User: The target is a DUF4123 domain-containing protein from Pseudomonas.

Target sequence: MSDKHFSGALLLDGAAFDDVTRWTYDHYSDVTPLLLFRGTDYAPIAEAGPVLIGTSPGSPIHRHWQSGSNGLSDAVWLESTTPTQVLFASLQRRSRVLAPDGREFWLRLGIAGPLRNAWKAGLQWPDGFWYGVSRVWLHHEGITHCAWDNPIPRFDCTRPTTNPLEAQLVLDWPLLQALSVTDPQEVD

Starting binder: MTEEEKIQEKILKVLKSFMGRKLYGFALEFLKRWLKRKFGKNSKVYREFVKEYKDYKKDYEEFMKENQ

In silico complex, binder last:
């Protein structure tokens, strides 16, 4: 497994594709899609879950994301210099979170729409949620925006566990409500 | 059981466990669409998912409304 170091990453969701792994290799020869649910209890649906792609600013896939082409406008750009395997583990641990009443939510961080809703509502993430990420970038109305700047990217509010999907974070109700709203662009 | 049917049963087991534990995920519409595209609307996995998803979605929407 490569310990490559990139200055960025793309986070997308395989449910938007017929076969996200094949699609990635067909369109981009310089990247490797990493399926966040591989090696977990959700492995059977890994092809329909979050996908992490380490890459650099200016790469072909980053340029396509920037322009919103190739179906990438719903993907999320992460500014990160964290080794890809560390970022992968960090994002795995963010896949399930808790509501204040102890119920669990499945976050699909590779789908930009819910994140845009939280950003447009002016909401913030708990300290240490975006461990390994310095900035989160989203498309909105044809242009890219820095939705969140993380001043403490080295702080991790979670711990490695035997079950990487174990929920460790509590998100407040306003954030959960915004993340649960269906983006009108995602109809059909 | 064929290999494709075994794959579908594994997928369905994960999704039923998710919905039965009341793990609330707003993106399940994306999975519904993905299942339909990949296996067809007449597949066992799609039909059983849609059947359970109806009640789950109703419960989820009421839960989110109550916690506004």
């Amino acid at each position: 497994m490569s310990d490559k170091h990139f200055s960025g990453a793309l986070l997308l969701d395989g449910a938007a594709f017929d076969d996200v792994t094949r699609w990635t290799y067909d369109h981009y020869s310089d990247v490797t899609p990493l399926l966040l649910f591989r090696g977990t209890d959700y492995a059977p649906i890994a092809e329909a879950g979050p996908v992490l792609i380490g890459t650099s600013p200016g790469s072909p896939i980053h340029r396509h994301w920037q322009s919103g082409s190739n179906g990438l406008s719903d993907a999320v750009w992460l500014e990160s210099t964290t080794p890809t395997q560390v970022l992968f583990a960090s994002l795995q641990r963010r896949s399930r979170v808790l509501a204040p009443d102890g119920r669990e939510f499945w976050l699909r961080l590779g789908i930009a729409g819910p994140l845009r809703n939280a950003w447009k509502a002016g909401l913030q993430w708990p300290d240490g949620f975006w461990y390994g990420v310095s900035r989160v970038w989203l498309h909105h109305e044809g242009i890219t925006h820095c939705a969140w700047d993380n001043p403490i990217p080295r702080f991790d509010c979670t711990r490695p566990t035997t079950n990487p999907l174990e929920a460790q974070l509590v998100l407040d109700w306003p954030l959960l409500q915004a993340l649960s709203v269906t983006d009108p662009q995602e109809v059909d | 059981m064929t290999e494709e049917e075994k794959i579908q049963e594994k997928i369905l087991k994960v999704l039923k466990s998710f919905m039965g534990r009341k793990l609330y995920g707003f993106a399940l519409e994306f999975l519904k669409r993905w299942l339909k595209r990949k296996f067809g609307k007449n597949s066992k996995v799609y039909r059983e998912f849609v059947k359970e998803y109806k009640d789950y979605k109703k419960d989820y929407e009421e839960f989110m409304k109550e916690n506004q």

All structures and binding outcomes here come from computation rather than measurement. What does W34Q do in the binder's second helix?

Advisor: W34 rests against target A15, E47 and A48 and hydrogen-bonds to the backbone of F17. The substitution is predicted to diminish binding greatly, so the start remains the incumbent. Q34 only grazes target F17 and D18, and binder F26 loses target P114. Glutamine probably cannot cover the surface that the broad indole ring does.

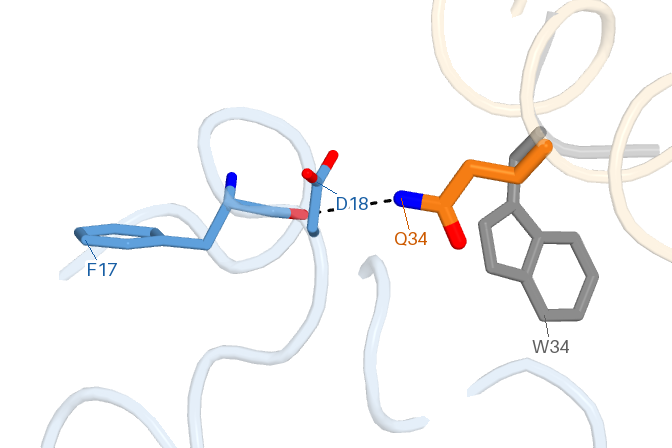
W34Q near target F17 and D18, with the old binder overlaid on the new pose, the old side chain gray, the new one orange and target residues blue. Each close-up shows one of several predicted models, with close polar atoms joined by dashes; the description keeps to bonds found in a majority of the models.

User: What about N67H, in the third helix?

Advisor: N67 touches target W173, and its backbone hydrogen-bonds to Q177. Predicted binding is essentially unchanged, and the incumbent stays. H67 still meets W173, which may be enough, although the Q177 bond goes, as does the salt bridge from binder R21 to target E104.

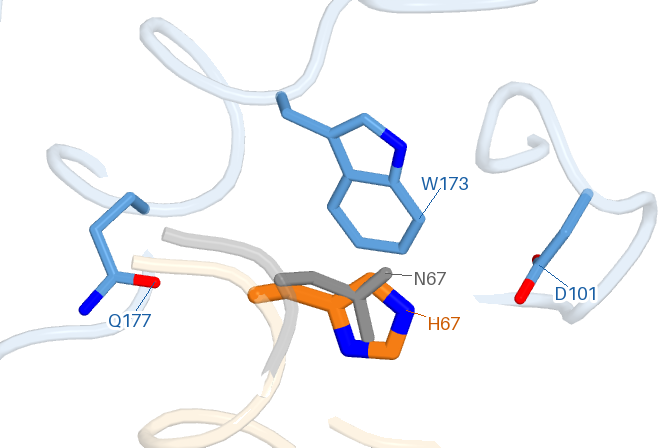
N67H with target D101, W173 and Q177.

User: And L23I, in the loop after the first helix?

Advisor: L23 lies against target E104. This mutant is predicted to boost binding and becomes the incumbent. I23 keeps E104 and adds target F105. Branching closer to the backbone may suit a loop that pairs with this target strand.

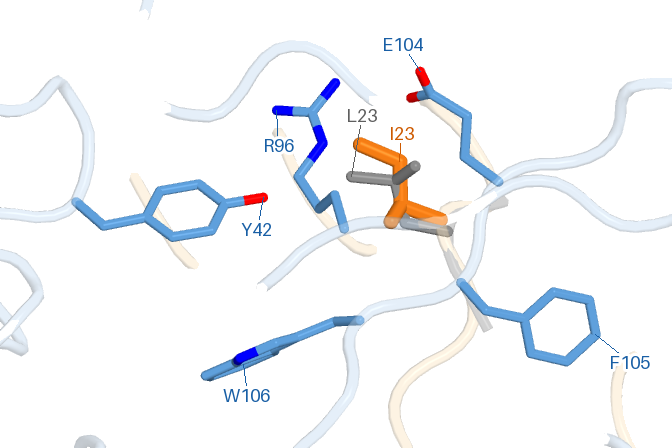
L23I among target Y42, R96, E104, F105 and W106.

User: How does Y24W in that loop fare together with L31F in the second helix?

Advisor: Y24 contacts target R103 and F105, hydrogen-bonds to R103, and pairs backbones with E104 and W106. Binder L31 touches target A48 and W106. Together the substitutions are predicted to diminish binding, and both are dropped. W24 keeps the packing and pairing but lacks the R103 hydrogen bond. F31 adds target I45 and R108, while binder W34 loses its bond to target F17. The lost bonds may outweigh the extra packing, but neither substitution can be singled out.

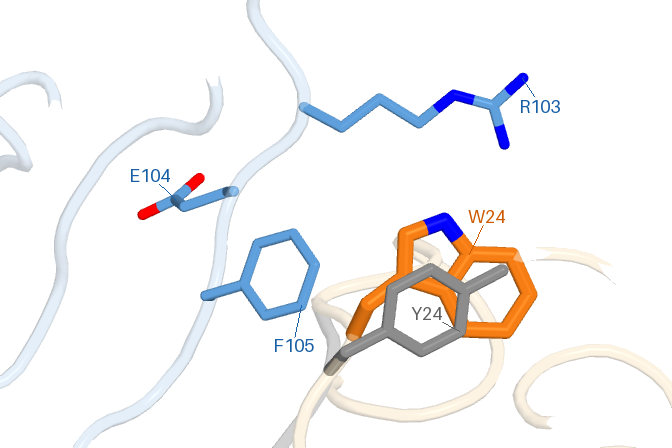
Y24W beside target R103, E104 and F105.

User: What happens with F26M, early in the second helix?

Advisor: In the incumbent, F26 nestles among target F105, L107, L176, L179 and S180, with a backbone hydrogen bond to W106. Modelled binding holds level, so F26 stays. M26 retains only S180, and the contacts do not explain why that costs so little.

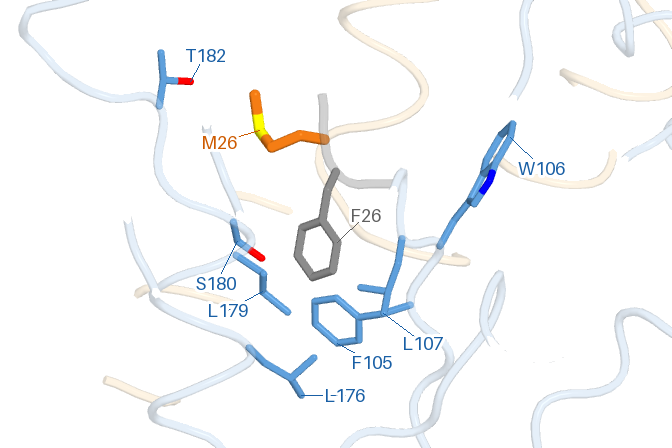
F26M with target F105, W106, L107, L176, L179 and S180.

User: And K36Y, farther along that helix?

Advisor: K36 just brushes target D188. The mutant is predicted to bind about as well and is not adopted. Y36 finds no lasting partner, suggesting that this position contributes little here.

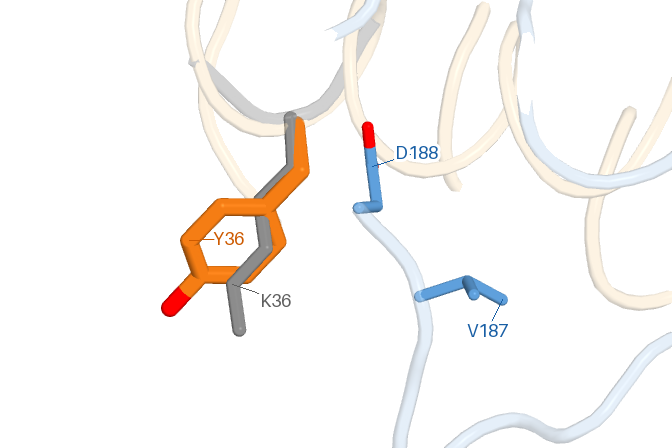
K36Y near target V187 and D188.

User: What does I11W do in the first helix?

Advisor: I11 sits on the target loop residues P44 and I45. Tryptophan is predicted to diminish binding, so I11 remains. W11 additionally reaches target E47 and A48 and hydrogen-bonds to the P44 backbone, and binder K38 gains a salt bridge to E47. However, binder L15, F18 and Y24 lose their packing against target I45, Y42 and R103, respectively. The bulky ring may gain its contacts by displacing the rest of the binder.

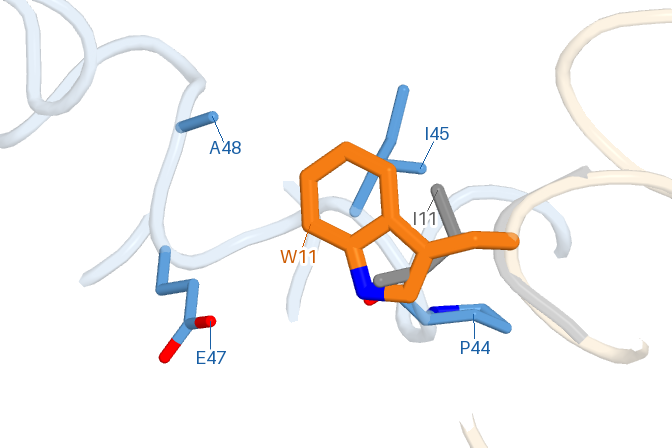
I11W against target P44, I45, E47 and A48.

User: How about F18R in the first helix with M64V in the third?

Advisor: F18 leans on target Y42 and W106. Binder M64 touches target F105 and Q177, with a backbone hydrogen bond to the latter. The pair is predicted to diminish binding sharply and is discarded. Neither new residue holds a steady contact, and their surroundings rearrange: binder M19 and I23 meet target Y42, while I23 leaves target E104. Losing hydrophobic cover on two aromatic patches is a likely cause, though each substitution's share is unknown.

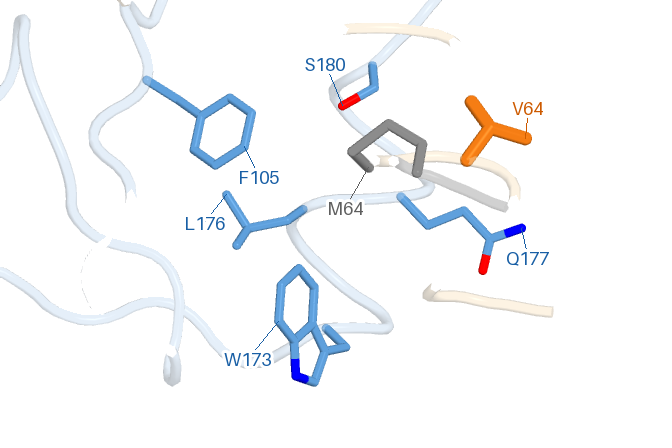
M64V with target F105, W173, L176, Q177 and S180.

User: Does the charge reversal E29K in the second helix matter?

Advisor: E29 only skims target D183 and E186. Predicted binding hardly moves, and the incumbent stands. K29 touches target P184 without forming a salt bridge, which may be why the positive charge brings no benefit.

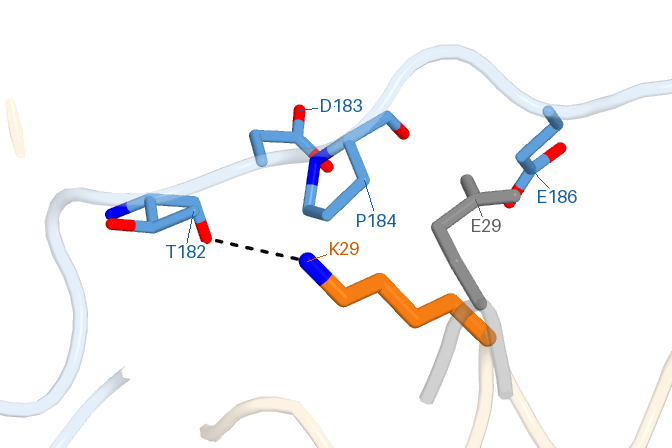
E29K near target T182, D183, P184 and E186.

User: And A27T, in the same helix?

Advisor: A27 lightly touches target R108 and I111. The computed outcome is a tie, so alanine stays. T27 sits more firmly against R108, but binder W34 loses its hydrogen bond to target F17, and the effects may cancel.

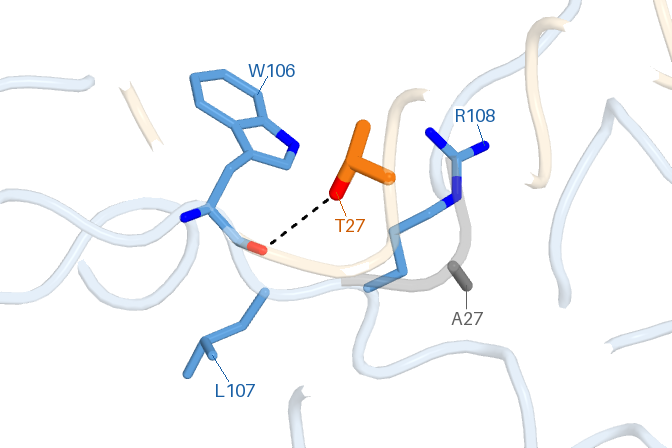
A27T beside target W106, L107 and R108, with the old binder overlaid on the new pose.

User: What of F26T combined with Y60F in the third helix?

Advisor: F26 occupies the largely hydrophobic patch around target F105, L107 and L179, while binder Y60 grazes target F105 and S180. This mutant is predicted to boost binding, and both substitutions join I23 in the incumbent. T26 contacts target S180 and T182, and F60 settles against S180. Binder F30 gains target P114, and binder K22 and K38 gain hydrogen bonds to target R103 and D18, respectively, though binder Y24 loses its bond to R103. The binder may seat better overall, but the credit cannot be divided.

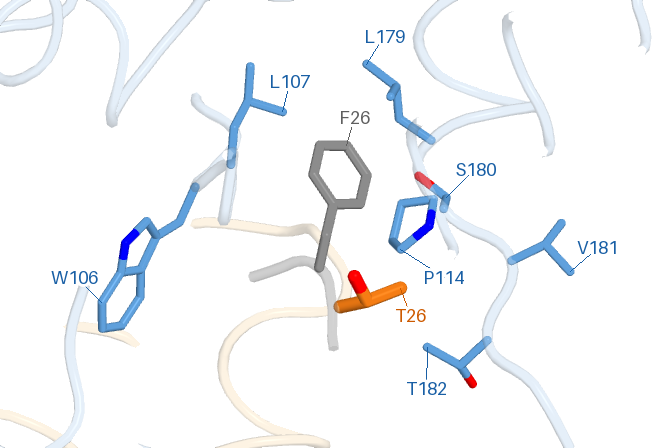
F26T with target W106, L107, P114, L179, S180 and T182.

User: How does L31I compare?

Advisor: L31 meets target A48 and W106. The substitution is predicted to leave binding much the same and is not kept. I31 touches only A48, and binder F30 loses target P114. A similarly sized aliphatic side chain seems adequate here.

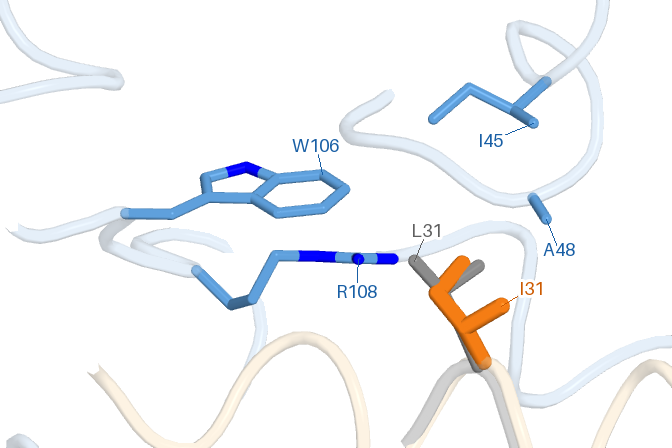
L31I among target I45, A48, W106 and R108.

User: What about F18V?

Advisor: F18 lies against target Y42 and W106. Valine is predicted to boost binding, making this mutant the incumbent. V18 keeps both partners, while binder L15 loses target I45. A compact hydrophobic group may fit these rings more easily, whereas arginine in the earlier pair failed to engage them, but the contacts alone do not explain the gain.

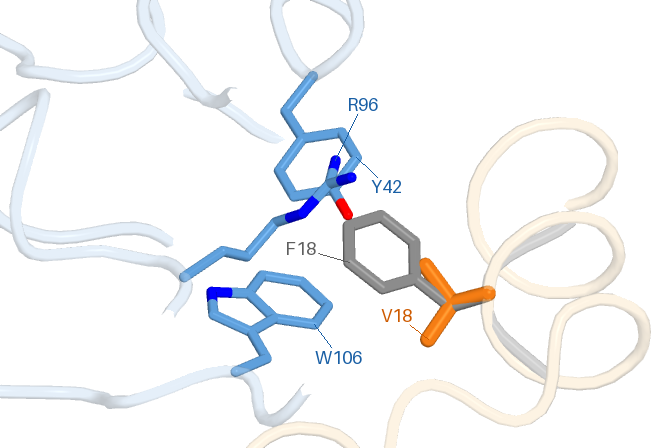
F18V beside target Y42, R96 and W106.

User: And I11E with F30S, in the first and second helices?

Advisor: I11 rests on target P44 and I45, and F30 on target I111, P114 and T182. Binding is predicted to stay similar, and neither substitution is carried forward. E11 keeps I45, and S30 hydrogen-bonds to target R108. Binder L15 regains I45, while binder L31 loses target W106 and R108 and binder R33 loses target D183. The new contacts may offset those lost.

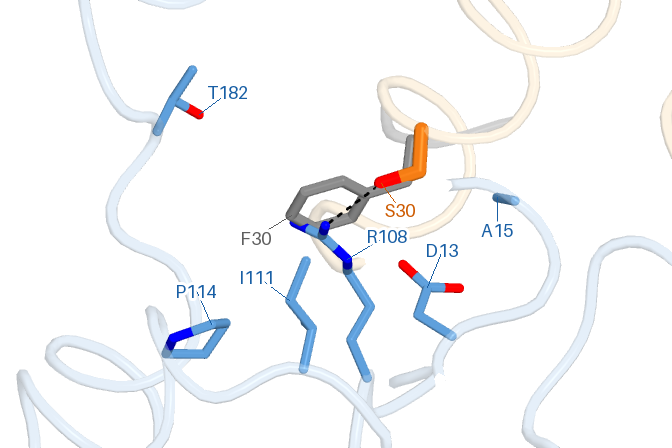
F30S with target D13, A15, R108, I111, P114 and T182.

User: What does R33H do in the second helix?

Advisor: R33 hydrogen-bonds to the backbone of target D183. No real change in binding is predicted, so R33 stays. H33 has no stable partner, binder F30 loses target T182, and binder K32 loses its salt bridge to target D188. These contacts with the target's tail are probably worth little.

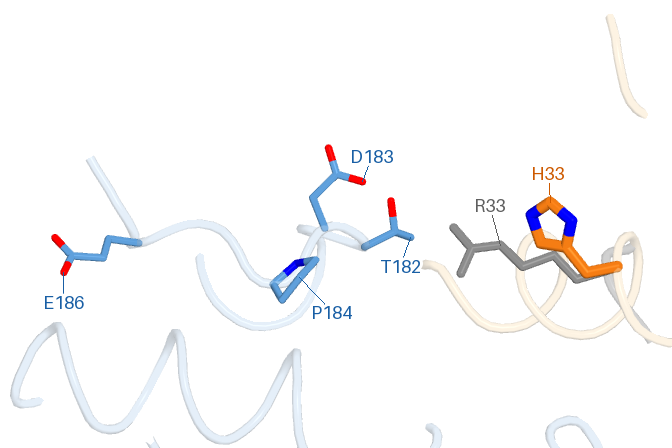
R33H near target T182, D183, P184 and E186.

User: How about F30Y with R37K, both in that helix?

Advisor: F30 covers target I111, P114 and T182. Binder R37 hydrogen-bonds to the backbone of target A15 and forms a salt bridge with D18. Expected binding is about equal, and the incumbent is retained. Y30 keeps only I111, and K37 bonds to the backbone of target A16 instead. Binder K32 and F63 lose target D188 and D101, respectively. Preserving aromatic and positive character may soften these losses.

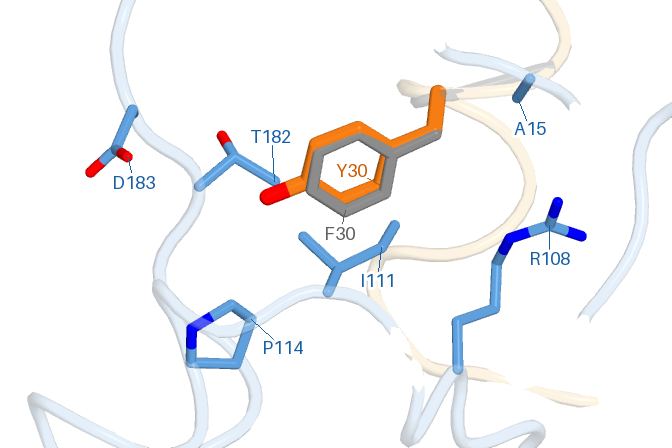
F30Y with target A15, R108, I111, P114, T182 and D183.

User: Which design comes out best, and what does this target want from a binder?

Advisor: The best carries F18V, L23I, F26T and Y60F, which together are predicted to boost binding greatly over the start, with a confidently modelled interface.

Final binder: MTEEEKIQEKILKVLKSVMGRKIYGTALEFLKRWLKRKFGKNSKVYREFVKEYKDYKKDFEEFMKENQ

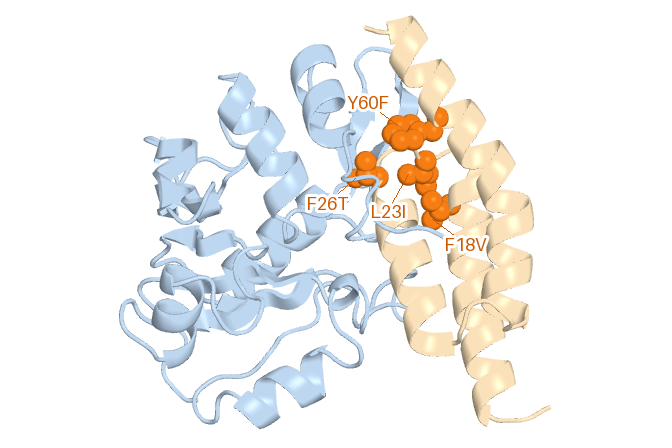
The final complex, with the target pale blue, the binder pale orange and side chains that differ from the start as orange spheres.

The predictions favor a binder loop that pairs with the target strand from R103 to W106, with isoleucine at 23 and tyrosine retained at 24. Beside it, compact hydrophobic side chains at binder 11, 14 and 18 cover target Y42, P44, I45 and W106. In the second helix, they favor the large ring of W34 against target A15 and A48, and accept leucine or isoleucine at 31. Binder T26 and F60 are favored as a pair near target S180. Binder F63 and M64 cover target F105, W173 and Q177, though neither is tested alone.

The substitutions tried at binder 27, 29, 30, 33, 36, 37 and 67 make little predicted difference. The predictions argue against glutamine at 34, tryptophan at 11, enlarging 24 and 31 together, and combining arginine at 18 with valine at 64. They favor side chains that fit without costing contacts elsewhere over those that simply touch more of the target.